# Mutating a minibinder against an outer membrane β-barrel protein

A lone arginine is the only charged residue at this site on an outer membrane protein β-barrel domain-containing protein. The rest is mostly β-strand, rich in phenylalanine, valine and glycine. No binder described here has been made or assayed, so all structures and binding effects are predictions.

Target sequence: MKTLVALLALLFFQFSFGQAYSGKGDVKFQVGANFQNNGTGIMGSLDFGLGENISVGVASAYLLGVEKVRDLEGNETPFAKFDDRFDLKARFNANLGNVINVDENFDIYPGLYASLKNFGGHLGARYFFTSGFGVFTEVSVPISKYNTDSLTPAEKLHNQVSVNVGASFNI

Starting binder, 70 residues: SKENIVARKFTTAFITFAIRSEYDSYDDALDDFRDDLDDIADELRDDPRFQRNFERFMDVFLDILRDARQ

Folding the sequences together gives this model.
């Protein structure tokens, strides 16, 4: 709640000439924080516009803030291994900002992804203050997990709802 | 372009923060991150609109990160 409210406060910034999605040839680089249950970390994404309302790309995240457990020698180690903390997605987006026709600076992009761990969907929003700089938020929800067994807490990482927030750059 | 330079520097600073937050005090890592972001903002002095919007973004982003510690 507080994170969403803080992101919405960014929308009080003044009018700008930014363009959140410019169609074919658009390239968006994004970097931000990933938040999910029992894990926080970093994420990056790169999306390429293929048409007026379609983009494709990749996204990756790695969770650094995971709970640590103490072993028999007193050493602290993460409860989750690299393979649990890391994910990589290929994704497809519908860029709906110009269909909604609210503002050139704004894009909303629902989409689908296939990752190392699941097939799912996401809903993202971008707001650009200038032609090349803006902010974004995304919510991702798994639809079908490749591992159908009961998941351990570590295996739930990147197999659950997550939120990304950060900076978006038109490169 | 200036946006590409900022993208590179912000990404580097954020990754550095993420690593430091695992090995150092979270509050110390945030303070260092703020210092890195201030340096980026100073490089934008010749584009005041970009500078102002980046500074507003960094303030909100740092608040989000501070609240996430809790």
């Amino acid at each position: 709640m507080k994170t969403l409210v803080a992101l919405l406060a960014l929308l009080f910034f003044q009018f700008s000439f930014g363009q959140a999605y410019s169609g074919k040839g658009d390239v968006k680089f994004q970097v931000g924080a990933n938040f999910q249950n029992n894990g926080t970390g970093i994420m990056g994404s790169l999306d390429f516009g293929l048409g007026e309302n379609i983009s494709v790309g990749v996204a990756s995240a790695y969770l650094l803030g995971v709970e640590k457990v103490r072993d028999l020698e007193g050493n602290e180690t993460p409860f989750a291994k690299f393979d649990d903390r890391f994910d990589l997605k290929a994704r497809f987006n519908a860029n709906l900002g110009n269909v909604i026709n609210v503002d050139e600076n704004f894009d909303i992009y629902p989409g689908l992804y296939a990752s190392l761990k699941n097939f799912g969907g996401h809903l993202g929003a971008r707001y650009f203050f200038t032609s090349g700089f803006g902010v974004f938020t995304e919510v991702s929800v798994p639809i079908s997990k490749y591992n159908t067994d009961s998941l351990t807490p570590a295996e739930k990482l990147h197999n659950q709802v997550s939120v990304n927030v950060g900076a978006s750059f038109n490169i | 372009s200036k946006e590409n330079i900022v993208a590179r520097k912000f990404t580097t600073a954020f990754i550095t923060f993420a690593i430091r937050s695992e090995y150092d005090s979270y509050d110390d890592a945030l303070d260092d991150f703020r210092d890195d972001l201030d340096d980026i903002a100073d490089e934008l002095r010749d584009d005041p609109r970009f500078q102002r919007n980046f500074e507003r973004f960094m303030d909100v982003f740092l608040d989000i990160l501070r609240d996430a510690r809790q």

The binder meets the target with helices 1 and 3. Each step mutates the best design so far and is compared with it.

## E to P at position 3, F to L at position 14

Predicted binding is stronger, and both helix 1 mutations are kept. P3 touches target G132, as the glutamate did. L14 retains target G32 and I42 but trades A33 for V31, while binder A18 gains target L64. A smaller side chain may let the helix settle closer, though either mutation could be responsible.

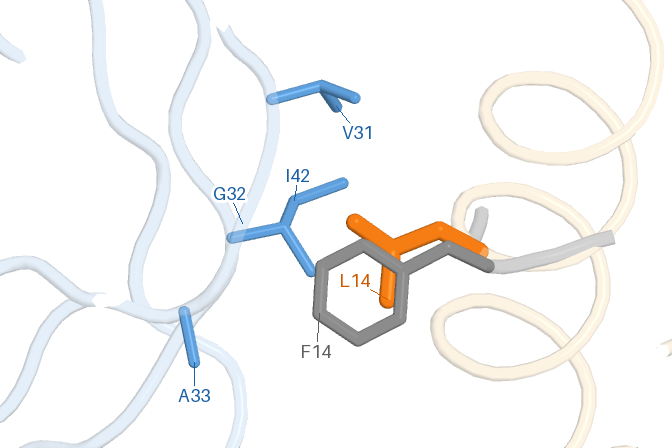
F to L at position 14 beside target V31, G32, A33 and I42, with the old side chain gray, the new orange and the target blue. Here and below, any dashes link polar atoms that lie close in one sampled model; the discussion ignores those that don't recur across predictions.

## A to E at position 7, F to W at position 50

Predicted affinity falls sharply, and the pair is discarded. E7 still meets target F29 and F169, probably an unfavorable setting for a charge. In helix 3, W50 keeps target F133 and adds T130.

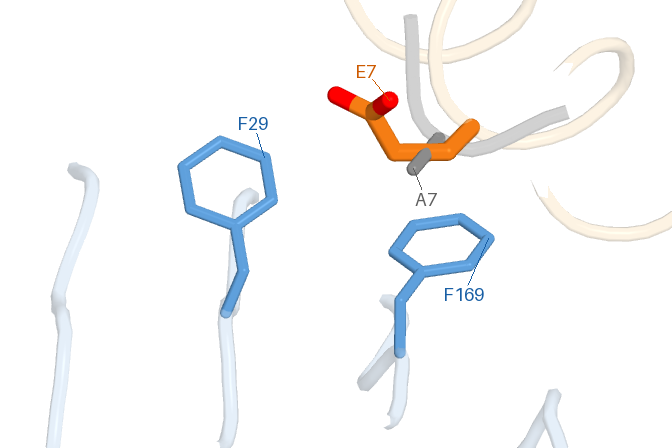
A to E at position 7, with target F29 and F169.

## N to S at position 53, F to P at position 54

This variant is far inferior by the score and is dropped. The original helix 3 residues lie against target F129 and F133, respectively; now no reliable pose emerges. Proline removes an aromatic contact and probably disrupts the helix.

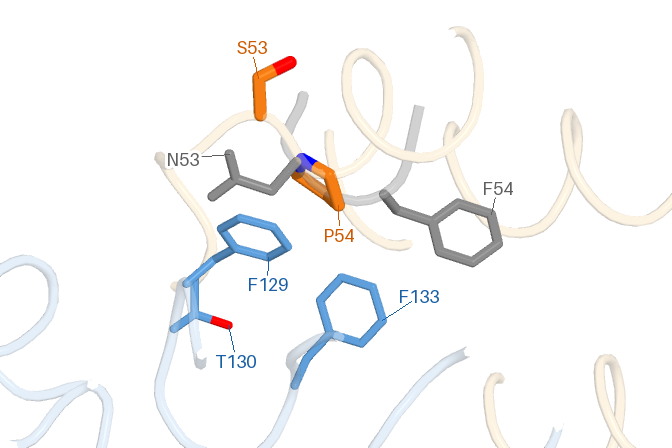
F to P at position 54 and N to S at position 53, superimposed on the earlier pose near target F129, T130 and F133.

## R to T at position 49, L to I at position 65

These helix 3 mutations are predicted to be tolerated but bring no gain, so neither is kept. R49 contacts target F15 and T130, whereas threonine only grazes T130. Position 65 loses its faint touch on target A33, and binder L14 loses V31. These contacts appear dispensable.

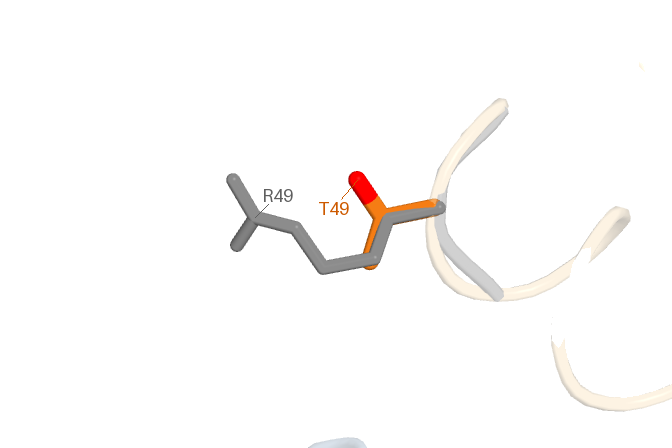
R to T at position 49, with the old binder placed on the new pose and no target residue near enough to draw.

## I to V at position 15, E to G at position 22

The pair is predicted to be severely damaging and is rejected. Binder I15 only brushes target I42, but E22 rests on target L64 and forms a salt bridge with R85. The variant's placement is uncertain, plausibly because glycine removes that bridge and loosens helix 1.

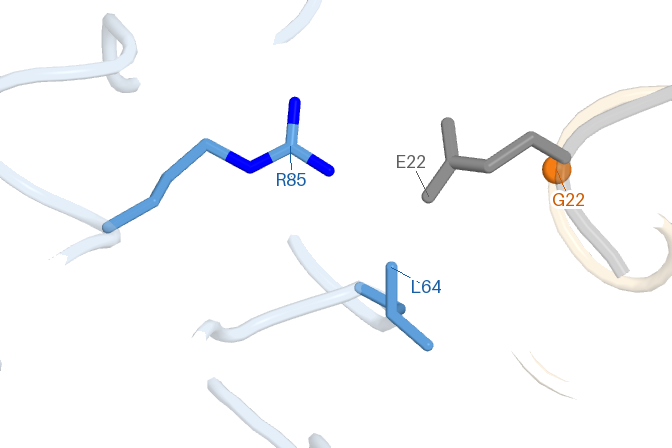
E to G at position 22, overlaid on the earlier pose with target L64 and R85.

## E to A at position 22, F to L at position 54

Predicted binding is much weaker, and the variant, lacking a dependable pose, is set aside. Alanine suits a helix but cannot pair with target R85, and leucine replaces the ring against target F133. Either loss could matter.

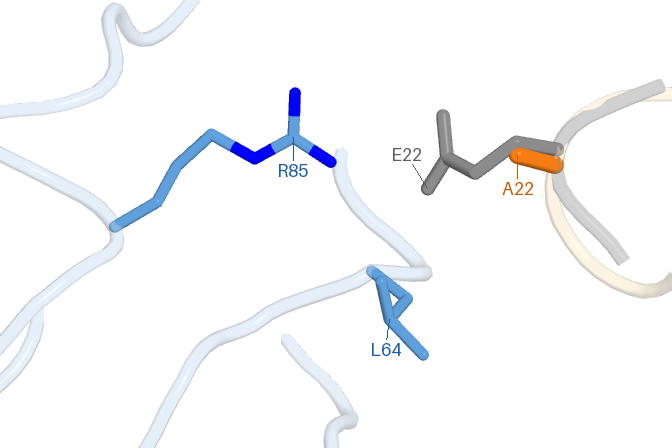
E to A at position 22, mapped onto the earlier pose beside target L64 and R85.

## I to L at position 64

Predicted affinity rises, and this becomes the best design so far. Binder L64 keeps target F35 and adds V165. Nearby in helix 3, L65 gains target F35 and A68 gains T40. Binder A7, F10 and E22 lose their packing on target F29, F169 and L64, respectively. Leucine, branching farther from the backbone, probably fits these strands better.

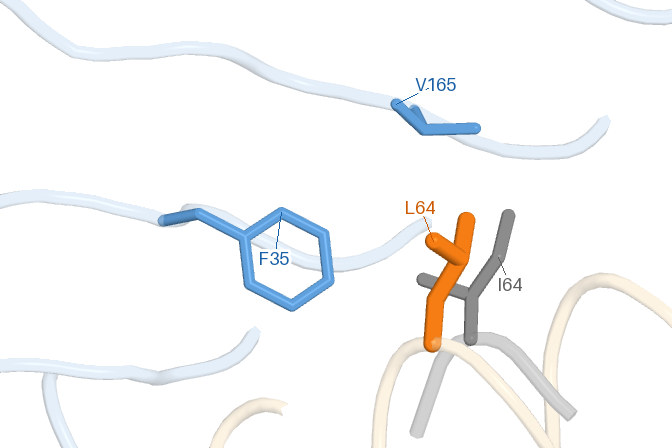
I to L at position 64, with target F35 and V165.

## A to W at position 7, L to W at position 65

The mutations are predicted to weaken binding greatly and are discarded. Binder A7 lies against target F169 and L65 against F35. With two tryptophans no convincing pose is found, suggesting crowding at one or both ends of the interface.

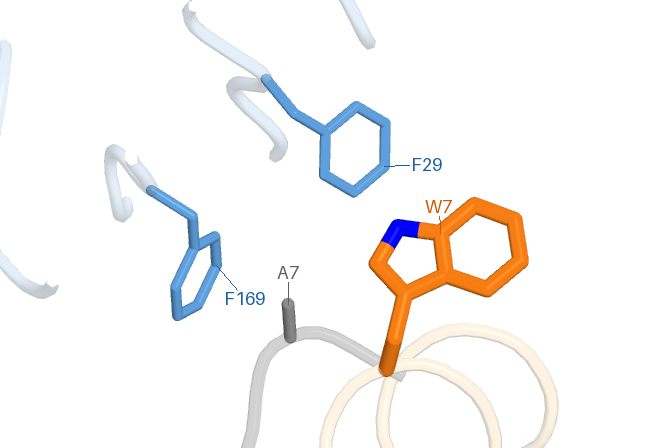
A to W at position 7, superimposed on the earlier pose near target F29 and F169.

## F to Y at position 61, A to V at position 68

The result is far inferior by the score and is not kept. Binder F61 covers target G32 and A33, while A68 meets F35 and T40. The variant has no trustworthy pose; a buried hydroxyl or valine's extra bulk could be the cause.

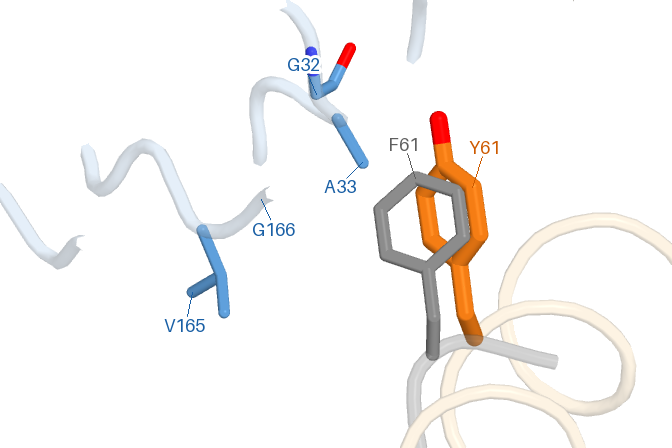
F to Y at position 61, with target G32, A33, V165 and G166.

## F to S at position 57, L to T at position 64

Predicted affinity drops steeply, so both mutations are rejected. Binder F57 spans target F133, V135, G166 and A167, whereas serine only skims F129, F133 and V135. T64 keeps target F35 but loses V165, and binder A68 loses T40. Small polar side chains probably leave this hydrophobic surface poorly covered.

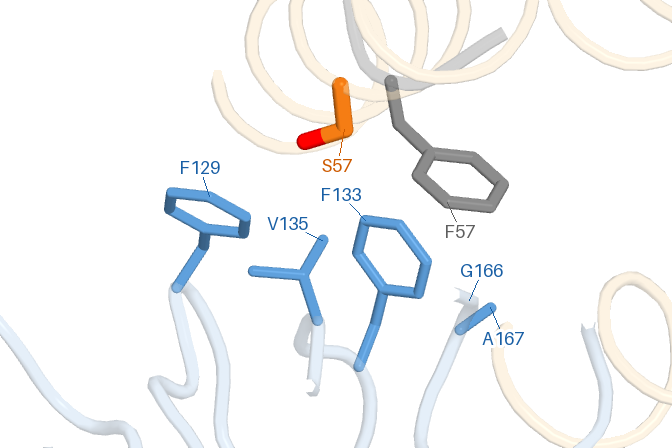
F to S at position 57, with target F129, F133, V135, G166 and A167.

## A to W at position 7, F to Q at position 57

Predicted binding is weaker, and the variant is dropped. The binder relocates: position 7 leaves target F169 for L88, S115 and L116, and position 57 leaves the F133 patch for L112, F119 and I143. The original site apparently accommodates this combination poorly.

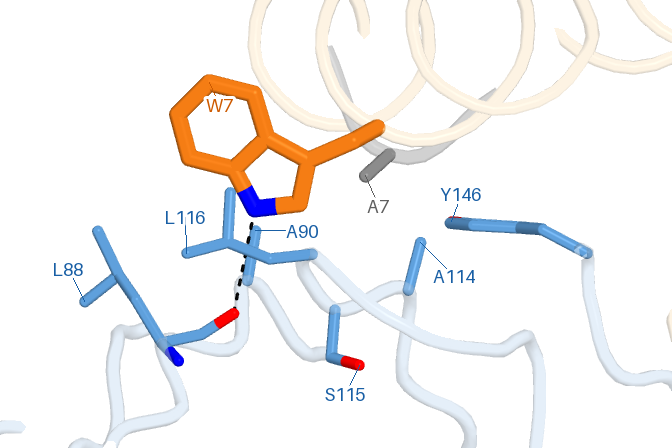
A to W at position 7, with the old binder placed on the new pose near target L88, A90, A114, S115, L116 and Y146.

## Y to M at position 26, L to Y at position 64

This pair is predicted to be highly damaging and is not retained. In helix 2, M26 gives up the tyrosine's slight touch on target T40. Y64 keeps target F35 and V165, but binder A68 loses T40. The larger ring may lift the end of helix 3.

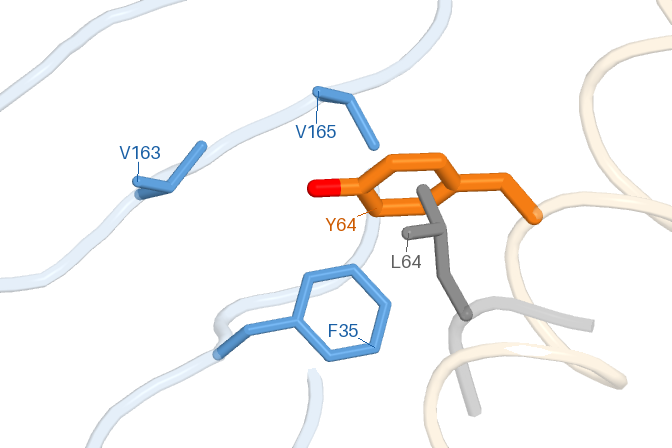
L to Y at position 64, with target F35, V163 and V165.

## V to L at position 6, A to I at position 18

Predicted affinity falls markedly, and the pair is discarded. Both helix 1 positions keep their target partners: F169 for position 6, I42 and L64 for position 18. Binder N4, A7 and F10 gain target I171, F29 and F169, respectively, while L14 loses G32 and L65 loses F35. Added bulk may tilt the binder, but the contacts do not clearly explain the decline.

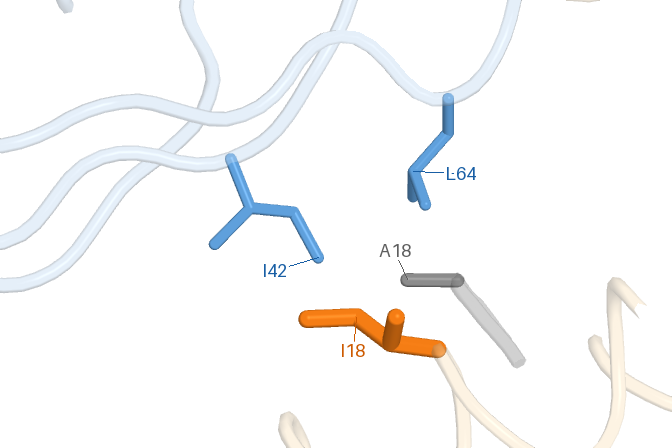
A to I at position 18, with target I42 and L64.

## F to M at position 54

This mutation alone is predicted to weaken binding greatly and is rejected. Phenylalanine lies against target F133; with methionine, no reliable pose remains. Proline and leucine also accompany loss of the pose, suggesting that the aromatic ring matters beyond its hydrophobicity.

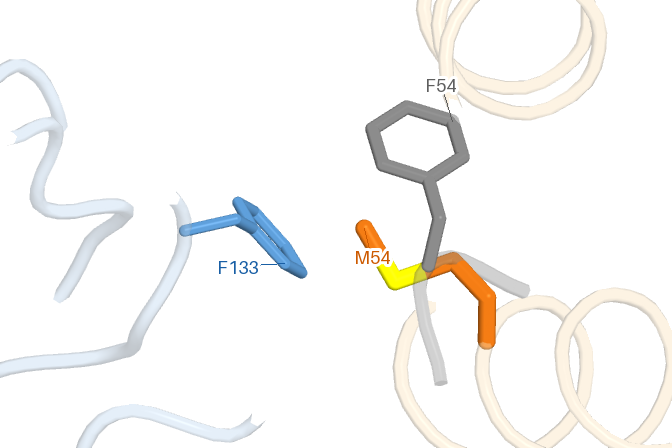
F to M at position 54, overlaid on the earlier pose beside target F133.

## E to R at position 22, A to R at position 68

The variant is far inferior by the score and is dropped, its placement unresolved. R22 would put a positive charge near target R85, the glutamate's former partner. R68 would introduce a long, charged chain where alanine meets target F35 and T40.

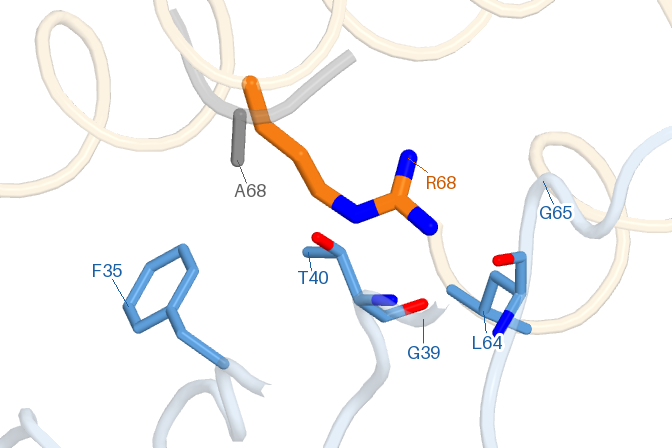
A to R at position 68, mapped onto the earlier pose with target F35, G39, T40, L64 and G65.

## N to H at position 53, D to Q at position 63

These helix 3 mutations are predicted to be advantageous and are kept. H53 retains target F129, and binder F50 gains T130. Position 63 has no consistent target contact before or after. Histidine's ring may suit F129 better than an amide, though removing the aspartate's charge could also contribute.

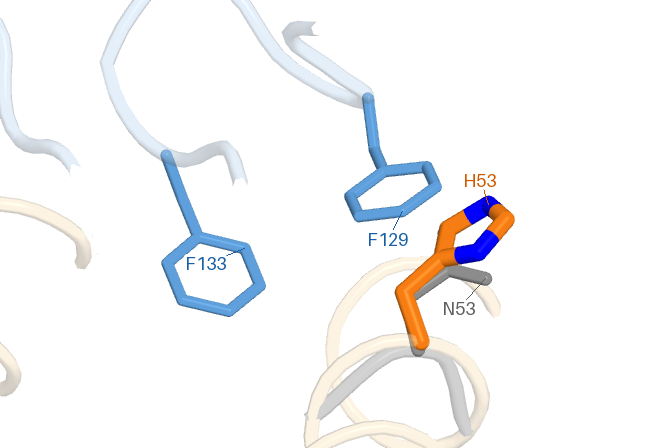
N to H at position 53, with target F129 and F133.

## What the target wants from a binder

The best design overall carries P3, L14, H53, Q63 and L64. It is far superior to the start by the score, and its predicted interface is confident.

Final sequence: SKPNIVARKFTTALITFAIRSEYDSYDDALDDFRDDLDDIADELRDDPRFQRHFERFMDVFLQLLRDARQ

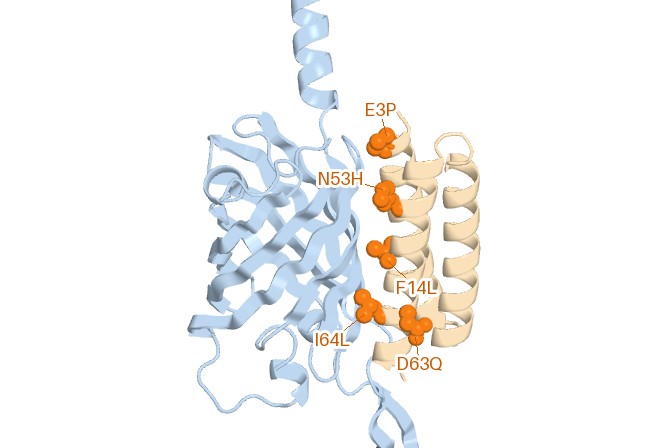
The final complex, with the target pale blue, the binder pale orange and side chains that differ from the start as orange spheres.

The predictions favor a row of phenylalanines on binder helix 3: F54 against target F133, F57 across V135, G166 and A167, and F61 over G32 and A33. Glycines have no side chains, which probably leaves room for flat rings. Leucine suits binder position 64, against target F35 and V165, and histidine fits beside target F129.

On helix 1, the predictions favor F10 and L14 over target V31, small residues at positions 7 and 18, and a glutamate at position 22 to pair with target R85. They disfavor losing that glutamate or the rings at 54 and 57, adding bulk at 7, 18 or 68, and placing charged or small polar side chains on the hydrophobic strands. Of these preferences, only those for F54 and L64 rest on single mutations; the rest are inferred from paired changes and modelled contacts.